Designing a nanobody against an archaeal SRP19

An isoleucine on a strand of this target leaves its backbone open to hydrogen bonds from a partner, right beside a helix. The target is the signal recognition particle 19 kDa protein (SRP19) of a Thermoproteota archaeon, and the binder is a nanobody.

Target sequence: MKVRDFIIIWPVYLEASLSRKEGRRVPLKIAIEKVKIEEIALAASQLNYKVEIIPDKAYPRCWWIKGCVKLYPKKEKKNDLLKKIAIRIKENRSKSILRHSFR

Starting nanobody: QVQLQESGGGLVQPGGSLRLSCAASGSSFVLYEMGWYRQAPGKQREQVATIELGGRGTYADSVKGRFTISRDNAKNTVYLQMNSLKPEDTAVYYCNAGQWINGGREGESWGQGTQVTVSS

This is the structural model for those sequences.
Amino acid sequence: MKVRDFIIIWPVYLEASLSRKEGRRVPLKIAIEKVKIEEIALAASQLNYKVEIIPDKAYPRCWWIKGCVKLYPKKEKKNDLLKKIAIRIKENRSKSILRHSFR
Amino acid sequence: QVQLQESGGGLVQPGGSLRLSCAASGSSFVLYEMGWYRQAPGKQREQVATIELGGRGTYADSVKGRFTISRDNAKNTVYLQMNSLKPEDTAVYYCNAGQWINGGREGESWGQGTQVTVSS
């Protein structure tokens, strides 16, 4: 099994409070405010990826944001996947609007 | 780490059904890969089924089509529905939880086990 058949997803890619220069890679209208690594992991797993959490890595230029996930494997474009993850996170938050998941 | 408590074991006739439950205590249940393992007398513990964060299950060949693993993140509970039970399924069934972190399984926890006995 080749280790390089994975996609790395950083919270910065989805974070609504960051500009594209700062690392956001989805349109602001689907970006997630205060996105958590746990939400990314769940959404990716729901999209049929195997998920590995890497809690200690810091994203360049946004060192205060820790962690990323490795997703195994899919043949879709990273940017298309990011949009699906963002949409899934919004759906998951909507279902838990009266609940304390990920608080 | 999470603490795990199994329930639902018992004595059942061949062809019967049982539903095992595993209640987990602790935060972040949604991040755990959960599973059921079993150990018969004189045998090594073996994987029966595992379930990923998003609900996809993986099964040992010996139970495919008969057992179904599921999870309820709102109740912090994982289930094993066991149908068409055979004497060979007799074992102590253990719940297991772990996270995939940095290429390894970490935070692993085991329950105390619940006995399933399939006999005439």

Every structure here is computed, and each verdict rests on a predicted interface, not a measured affinity. Numbering runs sequentially along each chain, with no antibody scheme.

That isoleucine is target Ile53, and it pairs backbone to backbone with Trp100 and Asn102 in the nanobody's CDR3. Nearby, binder Ile101 rests on target Pro55, and the Gly103 backbone bonds to target Glu52. On the target helix, Leu42 and Glu38 meet Val30 and Leu31 of CDR1, while Ala41 and Ser45 meet Leu53 and Gly54 of CDR2. Also in CDR2, binder Glu52 forms a salt bridge with target Lys50, and Arg56 reaches target Asn48.

Each step mutates the template, meaning the best design so far. Mutated residues are always the binder's.

Step 1. Against the target, arginine 56 to histidine, isoleucine 101 to methionine and asparagine 102 to tyrosine make for a worse predicted binder. The variant has no reliable placement. Histidine may be too short to replace arginine's hydrogen bond to the target Asn48 backbone, and the other mutations alter CDR3 where it meets target Pro55 and Ile53. Any of them could be responsible.

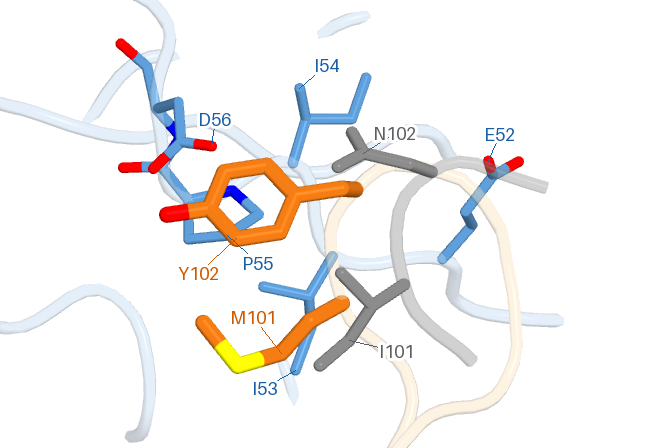
Asparagine 102 to tyrosine and isoleucine 101 to methionine, laid onto the template's pose near target Glu52 to Asp56, with old side chains gray, new ones orange and target residues blue. Each close-up shows one of several predicted models, with close polar atoms joined by dashes; only those that persist from model to model count as bonds in the text.

Step 2. The thing to know about leucine 53 to isoleucine, isoleucine 101 to valine and glycine 103 to glutamate is that together they weaken the predicted interaction. The pose is uncertain. The first two reshape hydrophobic contacts with target Ala41 and Pro55. The third adds an acid where the backbone bonds to target Glu52, so repulsion is one possibility.

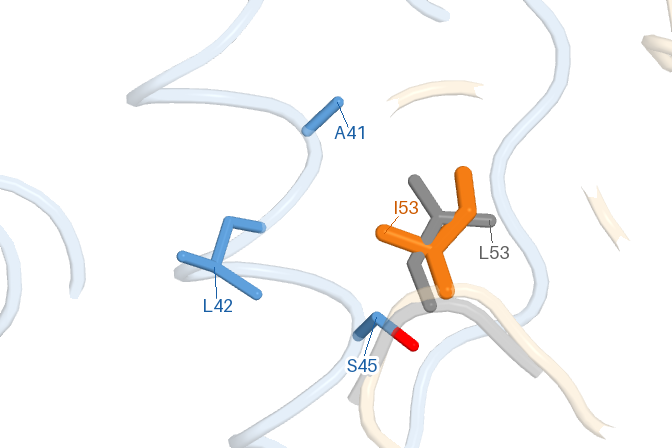
Leucine 53 to isoleucine beside target Ala41, Leu42 and Ser45.

Step 3. The predicted binding verdict for asparagine 102 to arginine: steady. Arginine gains a salt bridge with target Asp56, but the residue's backbone bond moves from target Ile53 to Glu52. Gain and loss may cancel, and the template stays.

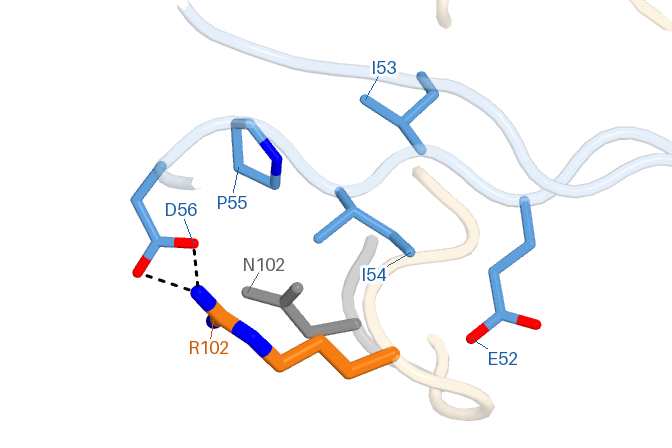
Asparagine 102 to arginine beside target Glu52 to Asp56.

Step 4. Glutamine 99 to methionine versus the template: stronger, by prediction. Neither side chain at this CDR3 position holds a consistent contact with the target, so the contacts do not explain the gain. Methionine might help settle the loop. It enters the template.

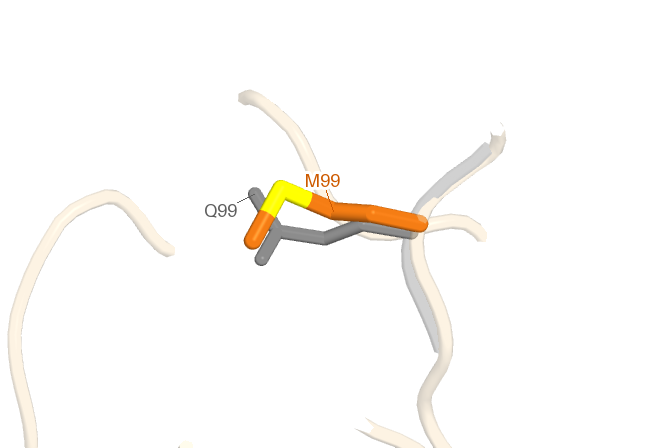
Glutamine 99 to methionine, with no target residue close enough to draw.

Step 5. The variant with leucine 31 to phenylalanine and asparagine 102 to arginine is predicted to bind far worse. No dependable pose emerges. Since Arg102 alone is tolerated in step 3, on a slightly different template, suspicion falls on the phenylalanine. Its rigid ring may not fit where leucine lies against target Glu38.

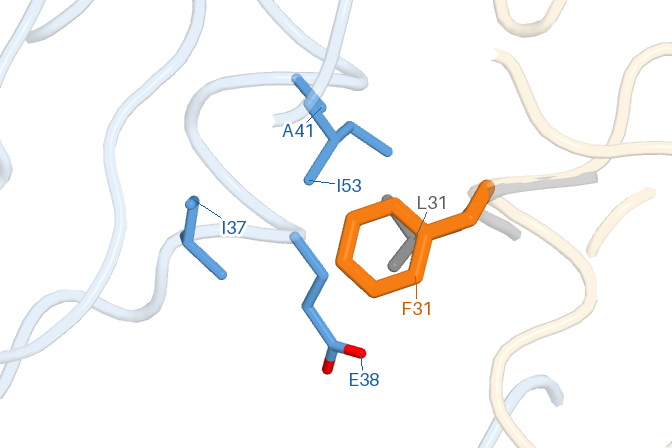
Leucine 31 to phenylalanine among target Ile37, Glu38, Ala41 and Ile53.

Step 6. Against the target, leucine 53 to valine makes for a worse predicted binder. Leucine covers target Ala41, whereas valine touches Leu42 and Ser45 instead. An alanine leaves a low spot on a helix surface, and valine is probably too short to fill it.

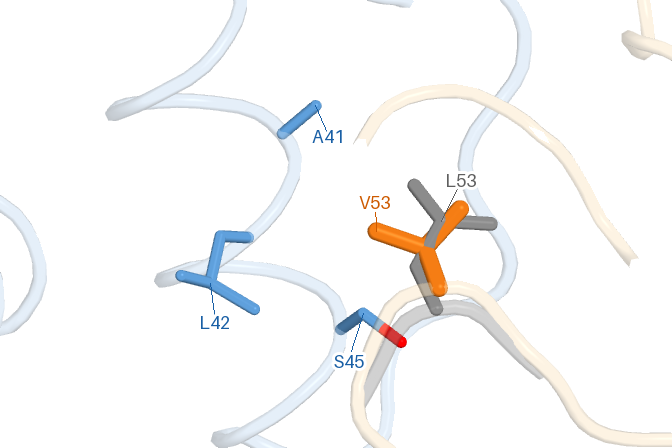
Leucine 53 to valine beside target Ala41, Leu42 and Ser45.

Step 7. The thing to know about glycine 54 to alanine is that it leaves the predicted interaction about the same. The backbone bond to target Ser45 survives, the new methyl group touches Ser45 and Gln46, and binder Met99 now meets target Ile53. There is room for alanine but no clear benefit, so glycine stays.

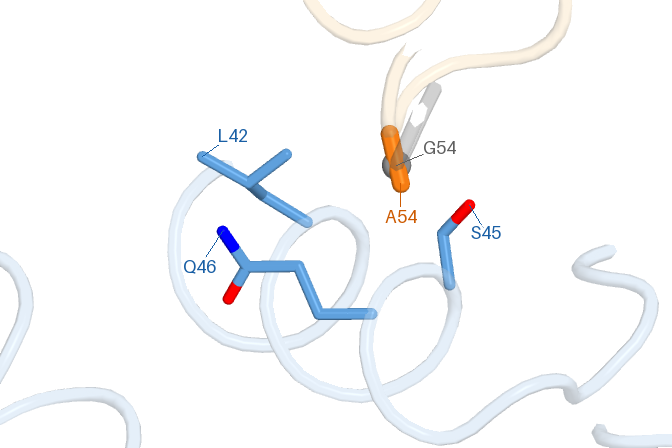
Glycine 54 to alanine beside target Leu42, Ser45 and Gln46.

Step 8. The predicted binding verdict for serine 28 to tryptophan, leucine 31 to phenylalanine and leucine 53 to arginine: much worsened. The nanobody cannot be placed with confidence. Ser28 in CDR1 only grazes target Glu38, while the leucines sit against Glu38 and Ala41. Larger side chains at all three sites may crowd the helix. Phe31 recurs from step 5, though again with company.

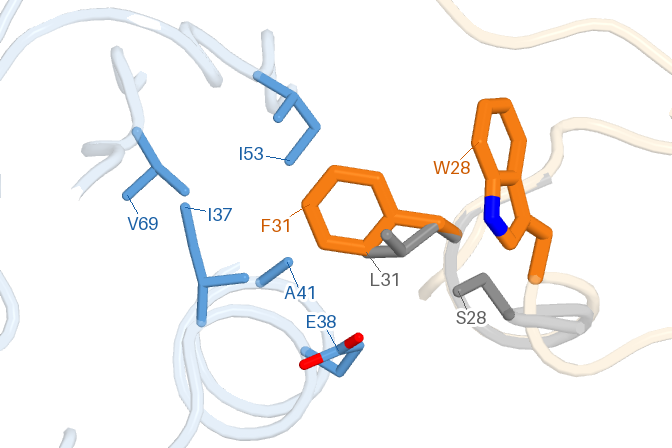
Leucine 31 to phenylalanine and serine 28 to tryptophan, laid onto the template's pose near target Ile37, Glu38, Ala41, Ile53 and Val69.

Step 9. Serine 28 to arginine, glutamate 52 to valine and glycine 107 to arginine versus the template: stronger, by prediction. Arg28 turns a glancing contact with target Glu38 into a salt bridge. Binder Glu52 by now only brushes target Ser45 and Lys50, so valine gives up little, and Arg107 in CDR3 finds no regular partner. Elsewhere, binder Met99 rests on target Ile53 and Trp100 on target Lys50. The salt bridge is an appealing explanation, but it is not tested alone. All three mutations carry forward.

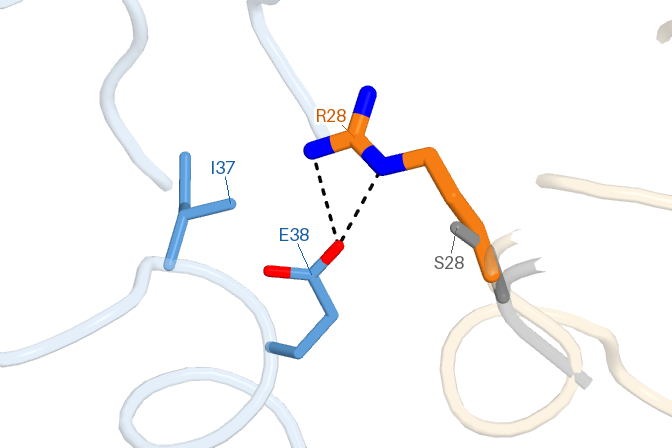
Serine 28 to arginine beside target Ile37 and Glu38.

Step 10. The variant with asparagine 102 to arginine and glycine 104 to arginine is predicted to bind better. This time Arg102 reaches target Asp56 while keeping the backbone pairing with target Ile53. Arg104 makes no lasting contact, and binder Trp100 leaves target Lys50. Having both the salt bridge and the pairing may explain the difference from step 3, but Arg104 or the newer template could matter too. Both arginines are kept.

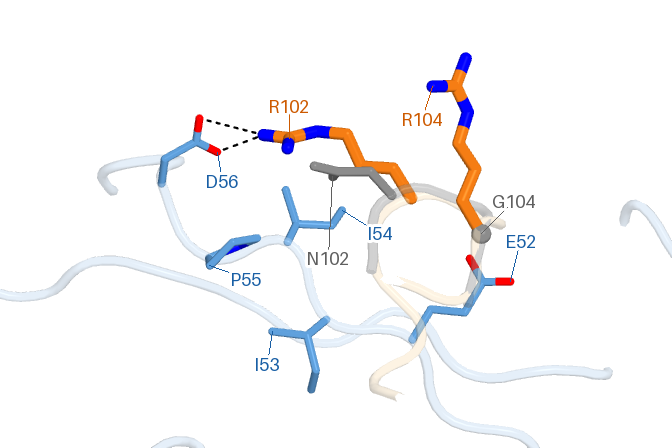
Asparagine 102 to arginine and glycine 104 to arginine near target Glu52 to Asp56.

Step 11. Against the target, valine 30 to histidine, valine 52 to isoleucine and leucine 53 to arginine make for a far worse predicted binder. Its position on the target is unresolved. Val52 has only a faint contact with target Ser45, but Val30 lies on target Glu38 and Leu42, and Leu53 on Ala41. Polar or charged groups plausibly suit that largely nonpolar patch poorly.

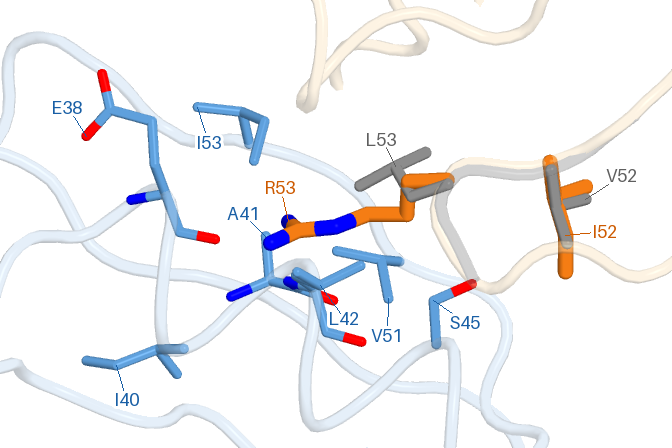
Leucine 53 to arginine and valine 52 to isoleucine, laid onto the template's pose near target Glu38, Ala41, Leu42, Ser45 and Val51.

Step 12. The thing to know about arginine 28 to tyrosine and arginine 107 to lysine is that together they greatly weaken the predicted interaction. There is no trustworthy pose. Lysine keeps the charge at a position that only skims target Pro55, while tyrosine cannot form the salt bridge with target Glu38. Tyrosine is the likelier cause, and since earlier templates dock with serine here, the ring's bulk may matter as well.

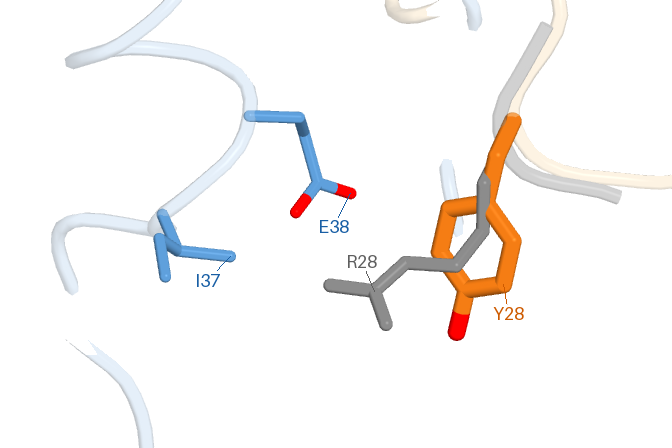
Arginine 28 to tyrosine beside target Ile37 and Glu38.

Step 13. The predicted binding verdict for leucine 53 to methionine, arginine 102 to leucine and arginine 107 to histidine: much worsened. Met53 spreads over target Ala41, Leu42, Ser45 and Val51, and binder Asp72 gains a salt bridge with target Arg99. Leu102 touches target Ile54 but loses both the Ile53 backbone pairing and the Asp56 salt bridge, and His107 slips off target Pro55. The wider contact apparently cannot make up for the losses in CDR3.

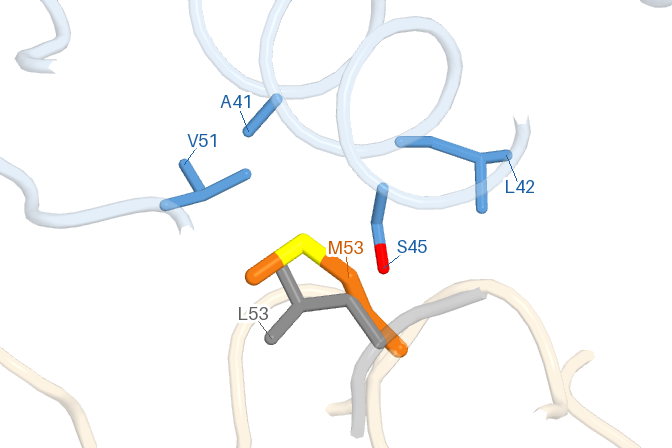
Leucine 53 to methionine beside target Ala41, Leu42, Ser45 and Val51.

Step 14. Tryptophan 100 to asparagine versus the template: stronger, by prediction. Asparagine keeps the contact with target Glu52 and the backbone pairing with Ile53, and adds a hydrogen bond to the backbone of target Val51. Binder Arg102 also settles against target Ile54. A small amide can satisfy exposed backbone groups, which probably suits this strand better than a large ring does. Asn100 joins the template.

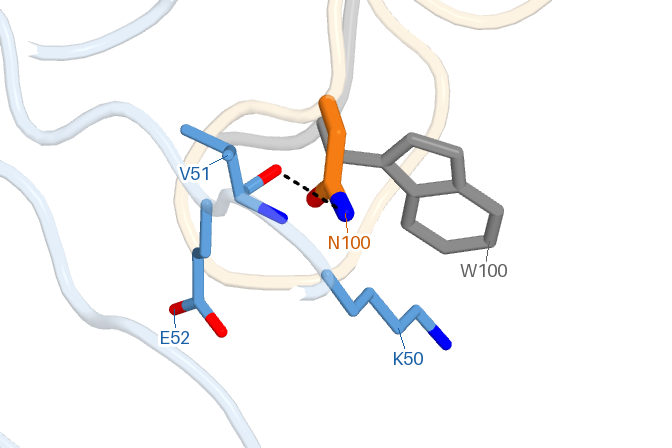
Tryptophan 100 to asparagine beside target Lys50, Val51 and Glu52.

Step 15. The variant with arginine 56 to proline, arginine 102 to glycine and arginine 107 to leucine is predicted to bind far worse. It finds no convincing pose. Arg56 and Arg107 have only marginal contacts, with target Asn48 and Pro55, whereas Arg102 pairs with target Ile53 and leans on Ile54. Glycine removes that side chain and may loosen the loop, though proline could also distort CDR2.

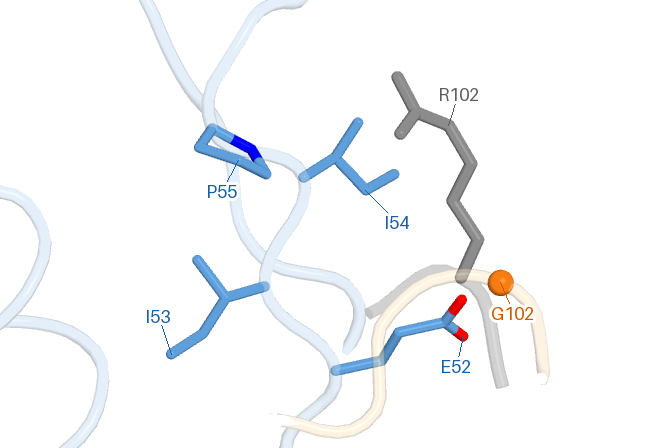
Arginine 102 to glycine beside target Glu52 to Pro55.

Step 16. Against the target, valine 30 to leucine, arginine 102 to glycine and glycine 103 to asparagine make for a far worse predicted binder. Again the placement is uncertain. Gly102 is shared with step 15, which makes it a suspect. However, leucine may crowd target Glu38 and Leu42, and asparagine may disturb the backbone shape that lets Gly103 bond to target Glu52.

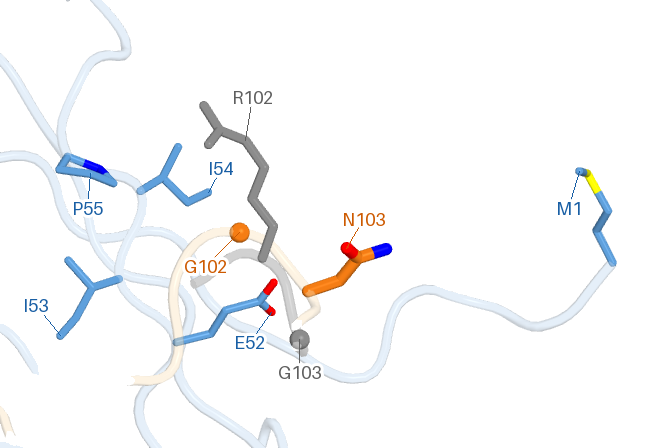
Arginine 102 to glycine and glycine 103 to asparagine near target Met1 and Glu52 to Pro55.

The best design overall comes from step 14. It carries Arg28, Val52, Met99, Asn100, Arg102, Arg104 and Arg107, has a confidently modelled interface, and is predicted to bind far better than the start.

Final nanobody: QVQLQESGGGLVQPGGSLRLSCAASGSRFVLYEMGWYRQAPGKQREQVATIVLGGRGTYADSVKGRFTISRDNAKNTVYLQMNSLKPEDTAVYYCNAGMNIRGRRERESWGQGTQVTVSS

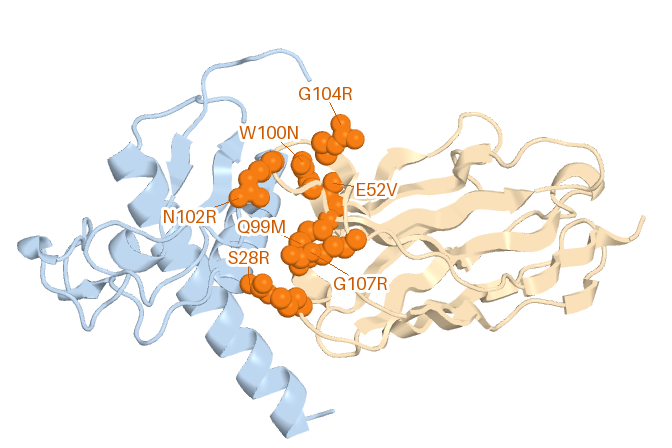
The whole final complex, with the target pale blue, the binder pale orange and side chains that differ from the start as orange spheres.

So what does this target want? Along its strand, the predictions favor a CDR3 that pairs with target Ile53 through binder positions 100 and 102. Position 100 does best with a small amide that reaches the target Val51 backbone. Arginine suits position 102, lying on target Ile54, although its salt bridge to Asp56 is not a steady feature of the final model. Binder Ile101 on target Pro55 and Gly103 at target Glu52 complete the stretch. Methionine is favored at 99, for reasons that remain unclear.

On the helix, the predictions favor arginine at binder position 28 opposite target Glu38, aliphatic Val30 and Leu31 beside it, Leu53 over target Ala41, and glycine or alanine at 54 against target Ser45. They argue against shortening Leu53 to valine. On less direct evidence, from combined mutations, they also disfavor aromatic rings at 28, 30 and 31, a charge at 53, and glycine or leucine at 102.